# Designing a minibinder against a DUF3861 family protein

The target is a DUF3861 family protein from Gammaproteobacteria.

Target sequence: MPHQYRVQVQSLDGEAPALQFECQNHDDIFAILALSKGKLAMSEQEQQAFIVGLKLFGEVMMQHRKDELFKEFLPHFKQFMGQLKRTARGQAVGTDPSRE

Starting binder: GSVDVDLEPLKGNRFRVTITVEDEDGNVTEYTVIATKRQLDRLMDQYEAGEVDPAAVGNPELARALRAADPEEVAQLLFFRNLELIFAPDENQ

Folding the sequences together gives this model.
């Protein structure tokens, strides 16, 4: 069953607008945030932005995966997700701890 | 028709895989299979390599569900929607 979320975006610039919307996701985003901690070469804030952004984008993309906009992008996103998997598991990111 | 896939983590590094298929007449069929992380990782590796082979996953029940639905599309959905598998530690084997 998909998980339900509320997303809030608040600009820190003066009297800038705020956005709020609700959405669904097949992943437990908070579980992923916990599991991915320390596995990417990112600050905590970058990891939060990356994981949340990836899951929000990915859910919409997969819902529309047969649309012309996303259909031709999927092979490229597949390559990216494969790279992400290797990074998360400490596999072949061009870095060998014994060779640094 | 349409296909959807959902994963529910279980104890012992296992997952409940629910594959839902809606055909052009609106008939819905649901397949529920228990699979290990290792079996699902094999399927995702096959998808990444471009050579999905249900028989080689090591789970005959999952292989049957994949063939009944669409092996490539199910593997694609798993690959893009289930980051928990990507980040889950292998020591849970």
């Amino acid at each position: 069953m998909p998980h339900q979320y509320r997303v809030q975006v608040q600009s820190l610039d003066g009297e800038a607008p705020a956005l709020q919307f609700e959405c669904q996701n097949h992943d437990d985003i908070f579980a992923i945030l916990a599991l991915s901690k320390g596995k990417l070469a990112m600050s905590e804030q970058e990891q939060q932005a990356f994981i949340v952004g990836l899951k929000l984008f990915g859910e919409v993309m997969m819902q529309h995966r047969k649309d012309e906009l996303f259909k031709e992008f999927l092979p490229h996103f597949k390559q990216f997700m494969g790279q992400l998997k290797r990074t998360a598991r400490g596999q072949a990111v061009g870095t060998d701890p014994s060779r640094e | 028709g349409s296909v959807d896939v959902d994963l529910e983590p279980l104890k012992g590094n296992r997952f409940r895989v629910t594959i839902t298929v809606e055909d052009e007449d609106g008939n819905v069929t649901e397949y529920t299979v228990i699979a290990t992380k290792r079996q699902l990782d094999r399927l995702m590796d096959q998808y990444e390599a471009g050579e999905v082979d249900p028989a080689a996953v090591g789970n005959p029940e999952l292989a049957r569900a994949l063939r009944a639905a669409d092996p490539e599309e199910v593997a694609q959905l798993l690959f893009f929607r289930n980051l928990e598998l990507i980040f889950a530690p292998d020591e849970n084997q």

All structures and binding changes here are computed predictions, not laboratory measurements.

## Helices 1 and 3 and the target's basic residues

Binder Q76, in helix 3, rests against target M62. What does Q76E do? Predicted binding is about the same, so the starting design remains the parent, the best design so far, on which each step builds. The glutamate forms a salt bridge with target R65, apparently an even trade for the methionine contact.

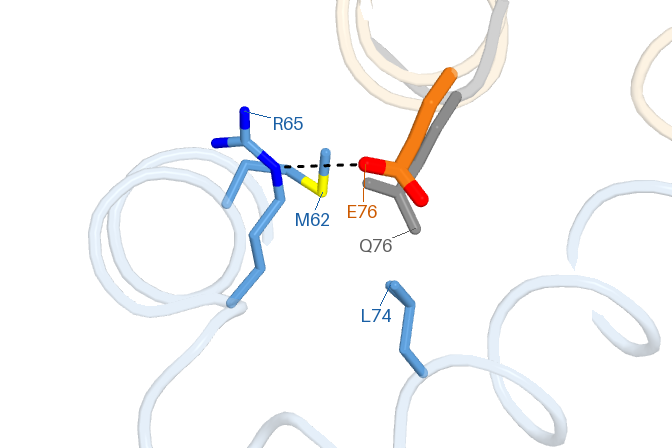
Q76E near target M62, R65 and L74, with the old side chain gray, the new one orange and the target's residues blue. Dashes in these pictures mark polar contacts in a single prediction; some don't hold up in repeat predictions, and the text doesn't count them.

Binder D45 pairs with target K85, while F79 lies against target K78 and M81. How do D45M and F79I fare together? They come out behind in the prediction and are dropped. M45 only grazes K85, and I79 keeps just M81. Either the lost salt bridge or the reduced packing could be responsible.

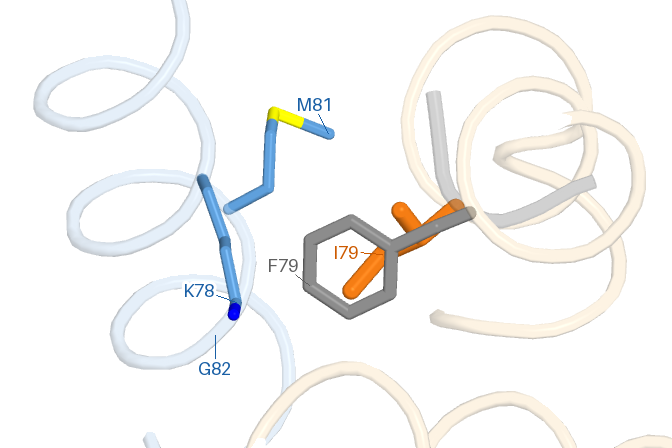
F79I with target K78, M81 and G82.

Binder E73 makes salt bridges to target R65 and K66. Does shortening it with E73D matter? The prediction hardly moves, and the parent stays. D73 still pairs with R65, which suggests that the K66 bridge adds little.

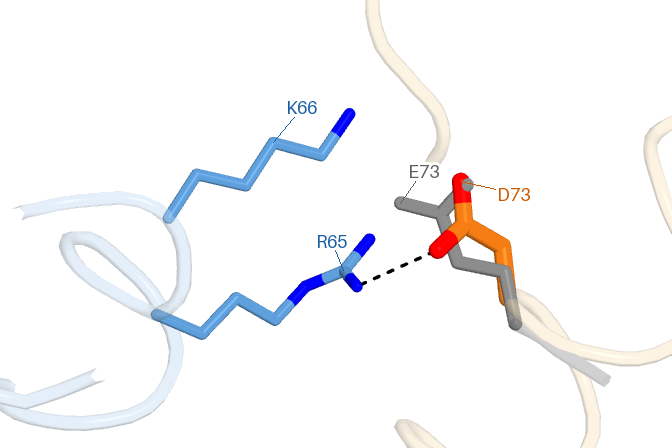
E73D beside target R65 and K66.

What if L77A trims the binder leucine that leans on target R65? The mutation is computed to be neutral and is not kept. A77 merely brushes target M62, while binder Q76 gains a hydrogen bond to R65, perhaps making up for the lost packing.

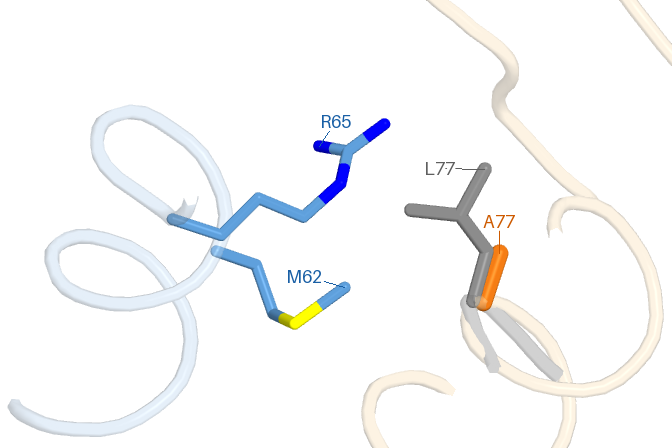
L77A with target M62 and R65.

Binder E48 bridges to target K85 and hydrogen-bonds to target K78 through backbone; L85 has a backbone hydrogen bond to target R89. What follows from E48K with L85K? Predicted binding is weaker, and both are discarded. K48 keeps the K78 bond but gives up the bridge and sits near the positive target R86. K85 of the binder loses its bond to R89. Extra positive charge probably suits this basic surface poorly, though neither mutation is isolated.

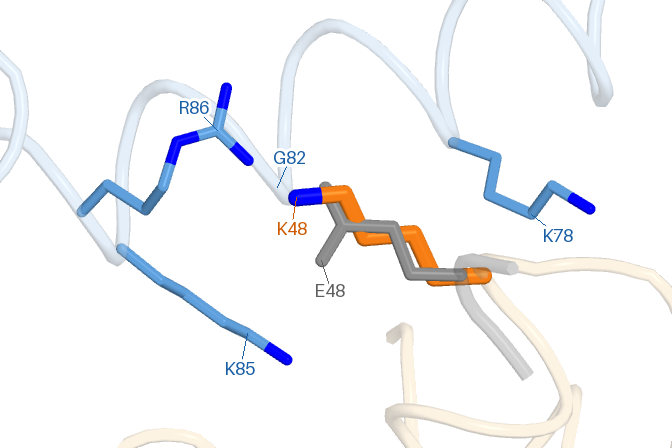
E48K among target K78, G82, K85 and R86.

## Helix 4 and the flanking contacts

In helix 4, binder E84 touches target L35 and lies close to the like-charged target D27. How does E84R compare? It comes out ahead in the prediction and becomes the new parent. R84 makes only glancing contact with target D27, D28, A31, I32 and L35. The gain therefore more likely comes from removing repulsion than from any new bond.

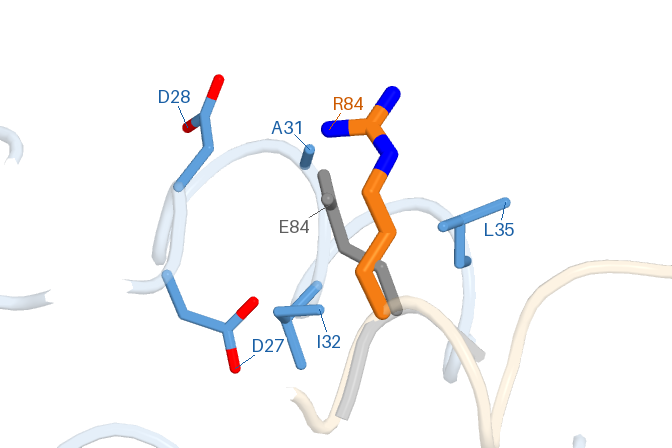
E84R near target D27, D28, A31, I32 and L35.

Binder D4 hydrogen-bonds to target H26, and Y47 meets target K78 through both packing and a backbone hydrogen bond. What is the effect of D4N plus Y47D? The pair is expected to hurt and is set aside. D47 gains a salt bridge to K78, but N4 scarcely reaches H26, and binder D6 loses its hydrogen bond to target M1. The loosened hold of strand 1 may outweigh the new bridge.

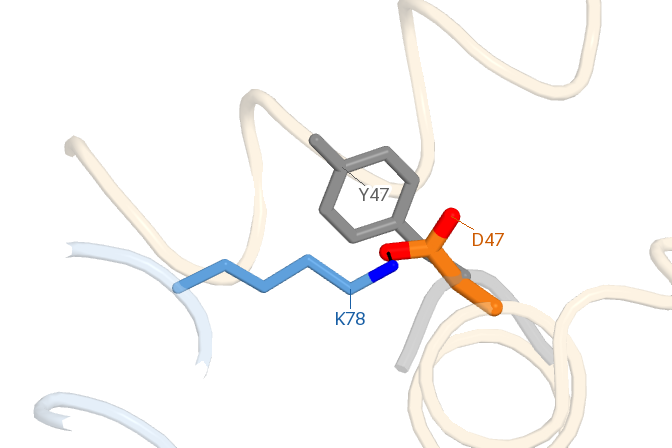
Y47D next to target K78.

Binder F87 nestles among target I32, L35, S36, L40, I51 and A88, with a backbone hydrogen bond to target K39. What happens when F87L accompanies Y47V, again at the residue against target K78? The design is inferior by the score, so the parent stands. V47 preserves both contacts with K78, whereas L87 only skims its pocket. Leucine's poorer fit in this largely nonpolar hollow is the likelier cause.

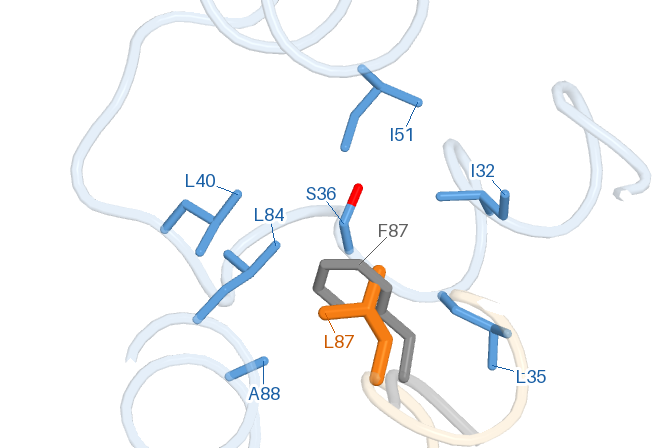
F87L with target I32, L35, S36, L40, I51, L84 and A88.

Binder L83 sits against target I32, L54, K55 and M81 and has a backbone hydrogen bond to target D27; L85 has one to target R89. Where do L83F and L85E lead? The combination is computed to be unfavorable and is rejected. Both new residues keep those contacts, although neighboring binder I86 loses its own bond to R89. The contacts offer no clear explanation.

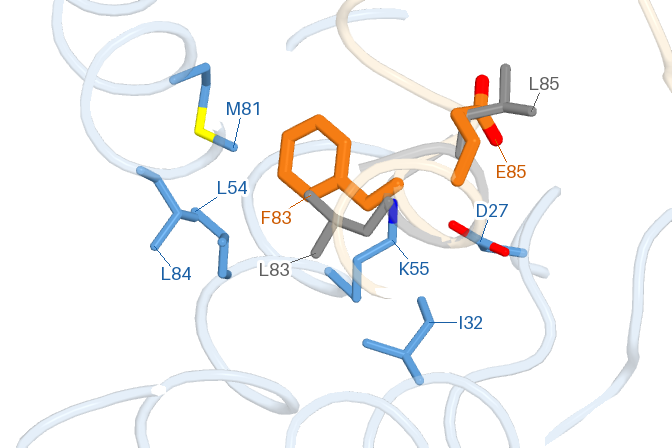
L83F and L85E, shown with target D27, I32, L54, K55, M81 and L84.

Binder D6 touches target M1 and hydrogen-bonds to its backbone, while R84 lightly contacts the target around D27 and L35. What do D6R and R84Y bring? Predicted binding stays level, and neither is adopted. R6 lies along target M1 and P2. Y84 rests on target A31 and L35, with a backbone hydrogen bond to D27. This fits the idea that position 84 needs to avoid negative charge more than it needs arginine.

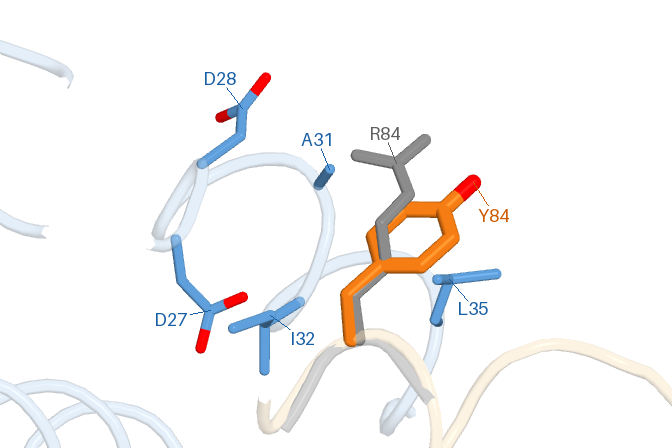
R84Y near target D27, D28, A31, I32 and L35.

In this parent, binder E48 bridges to target K85 and R86, and E73 to target R65. How does E48K fare alongside E73D? Predicted binding weakens, and the parent is retained. D73 keeps its bridge, but K48 loses both and brings its positive charge near R86. Since E73D alone is neutral in the earlier parent, the charge reversal at 48 is the probable culprit.

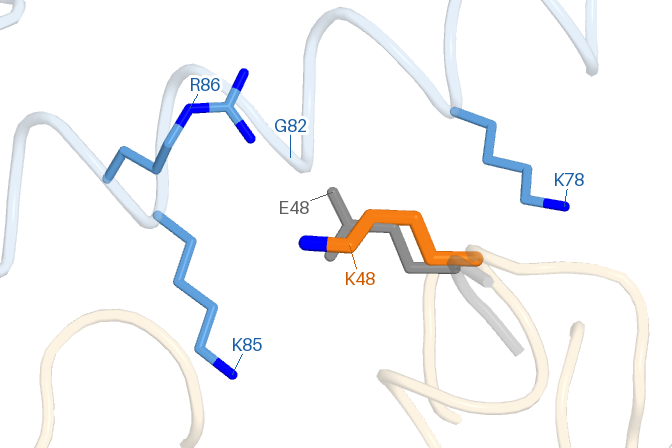
E48K with target K78, G82, K85 and R86.

## Strand 1 and the helical core

Binder V3 makes a backbone hydrogen bond to target R65. Does V3I change anything? The two designs are about equal by the score, so valine stays. I3 makes the same bond, and its extra carbon finds no new target contact.

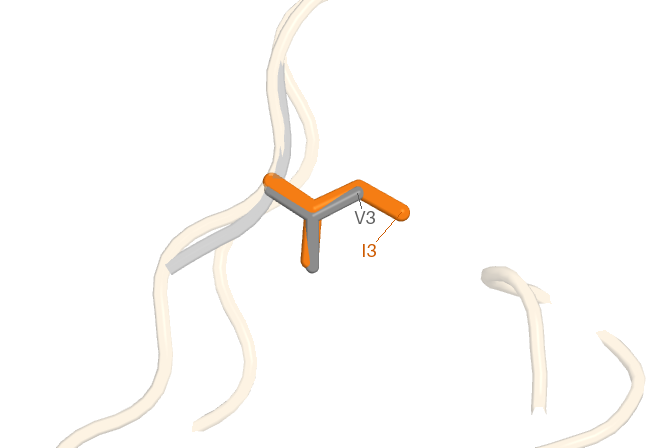
V3I, with no target residue close enough to be drawn.

Binder D6 still contacts target M1, and G50, in a loop, just reaches target K78. What comes of D6F with G50D? Predicted binding is stronger, and both mutations enter the parent. F6 gives up the hydrogen bond but spreads over target M1, P2, H3 and H26, while D50 forms a salt bridge with K78. Broader packing and complementary charge are both plausible contributors, and this step cannot separate them.

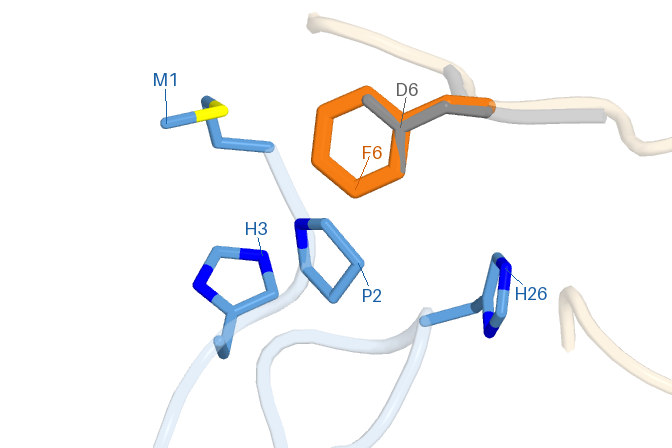
D6F with target M1, P2, H3 and H26.

Binder L83 now contacts target I32, L54 and K55, and F87 occupies the pocket that includes target I32, L35, L40 and I51. What is the result of L83A with F87L? The pair comes out behind in the prediction and is not carried forward. Of its packing partners A83 keeps only K55, and L87 sits firmly against only target L84. Shrinking both side chains probably leaves this nonpolar region underfilled.

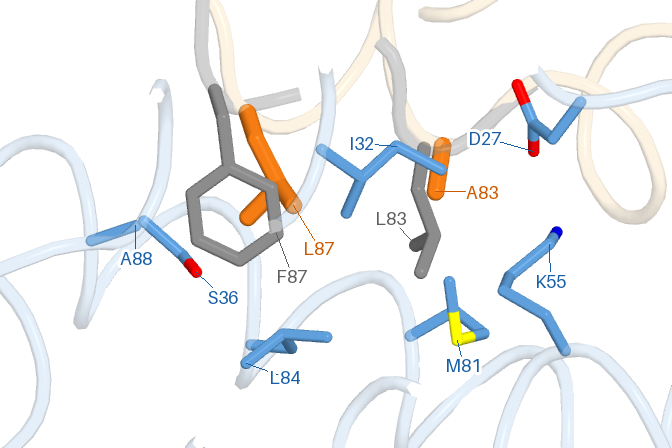
F87L and L83A, shown with target D27, I32, S36, K55, M81, L84 and A88.

Binder F79 covers target K78 and M81. R81 lies against target H26 and M62, bridges to E59, sits near the like-charged R65 and has a backbone hydrogen bond to K55. What do F79Q and R81Q do? The computed effect is negligible, and the parent holds. Both glutamines preserve the packing; Q79 adds a hydrogen bond to the K78 backbone, and Q81 keeps the K55 bond. Losing the E59 bridge may be offset by relief from R65 repulsion.

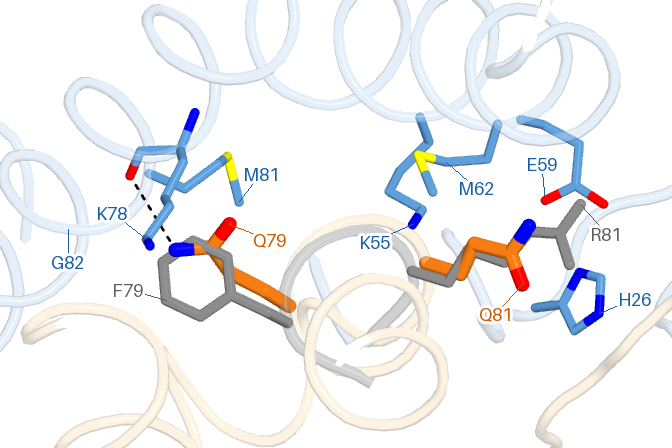
R81Q and F79Q among target H26, K55, E59, M62, K78, M81 and G82.

Binder F6 spans target M1, P2, H3 and H26. How does F6L compare? It draws level in the prediction and is not taken up. L6 touches only M1 and H26, so the ring's additional contacts seem dispensable.

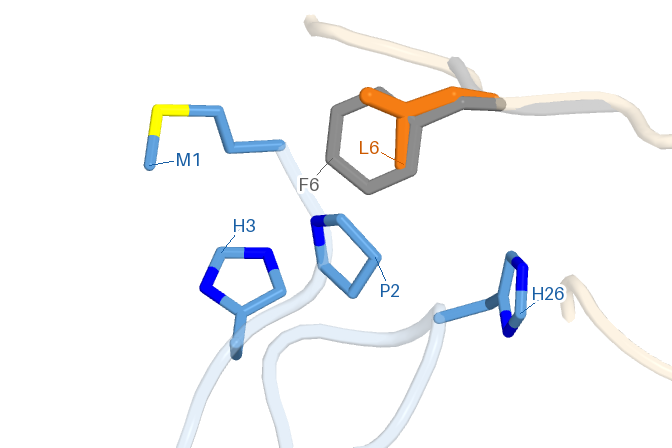
F6L with target M1, P2, H3 and H26.

Binder Y47 leans on target K78 and shares a backbone hydrogen bond with it. What does Y47S do on its own? Predicted binding is essentially unchanged, and tyrosine remains. S47 keeps the hydrogen bond without the packing. The ring thus appears optional, which casts more suspicion on D4N and F87L in the earlier pairs, although serine cannot speak for aspartate or valine.

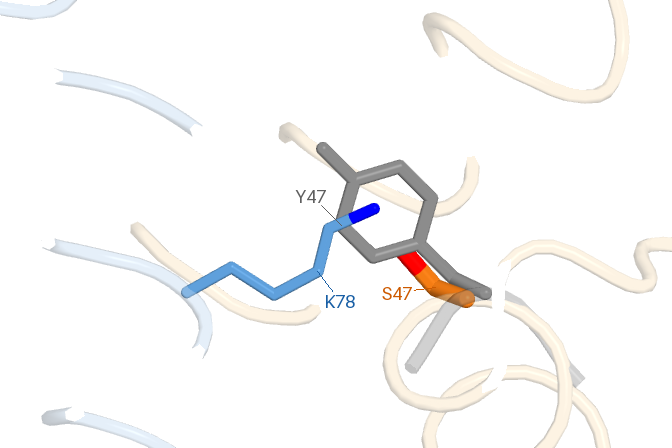
Y47S beside target K78.

Binder F80 is surrounded by target M62, L74, F77, K78 and M81. What is the effect of F80L? The mutation is computed to be favorable and joins the parent. L80 keeps all these partners except L74. Nearby, binder L77 settles against target R65, and R81 gains a hydrogen bond to the backbone of target E59. The smaller nonpolar side chain may let helix 3 seat better.

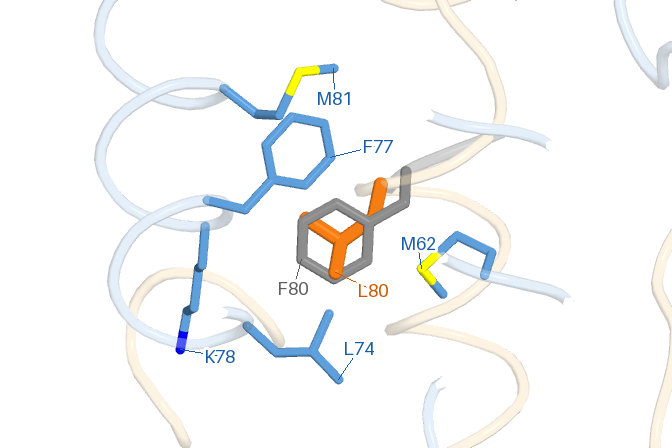
F80L with target M62, L74, F77, K78 and M81.

Binder R81 now engages target H26, K55, E59 and M62, while A88, in a loop, grazes target L35. How do R81L and A88I fare? Predicted binding is far weaker, and the pair is discarded. The binder shifts its pose, L81 has no lasting target contact, and I88 only brushes target L35 and R89. Given that glutamine is tolerated at 81, this partly polar site may need a long, polar side chain, though a role for A88I cannot be excluded.

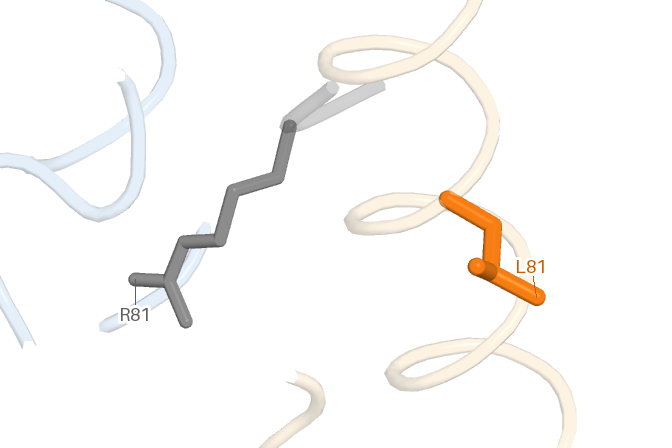
R81L, with the old binder laid onto the new pose and no target residue close enough to be drawn.

## What the target asks of a binder

The best design carries D6F, G50D, F80L and E84R. It is far superior to the start by the score, and its interface is predicted with confidence.

Final binder: GSVDVFLEPLKGNRFRVTITVEDEDGNVTEYTVIATKRQLDRLMDQYEADEVDPAAVGNPELARALRAADPEEVAQLLFLRNLRLIFAPDENQ

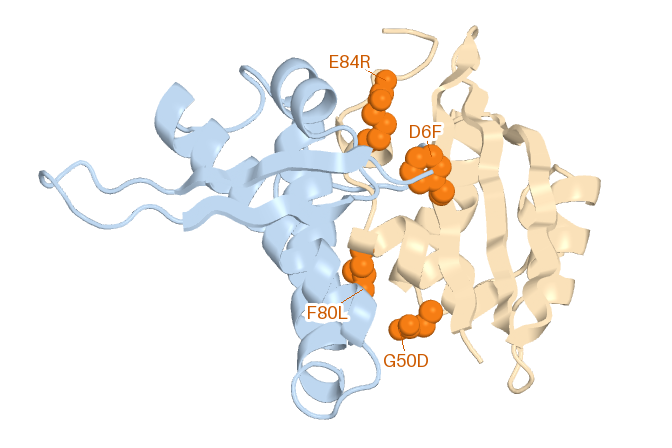
The whole final complex, with the target pale blue, the binder pale orange and the side chains that differ from the start as orange spheres.

The predictions favor a nonpolar core with side chains sized to each site. Binder position 80, against target M62, F77 and M81, does better with leucine than phenylalanine. L83 and F87 cover the region around target I32, and both designs with leucine at 87 fall behind, though each carries a second mutation.

Around this core, the predictions favor matching charge. Binder D41, D45, E48 and D50 meet the target's basic K78, K85, R86 and R89, while position 84 does better without an acid near target D27. Position 81 appears to suit arginine or glutamine. On strand 1, D4 holds target H26, and phenylalanine and leucine serve about equally at 6. Positions 3, 47, 73, 76 and 77 each accept the single substitution tried there.

The changes to avoid are an acid at 84 and, on the less certain evidence of paired mutations, lysine at 48, smaller side chains at 83 and 87, and leucine at 81.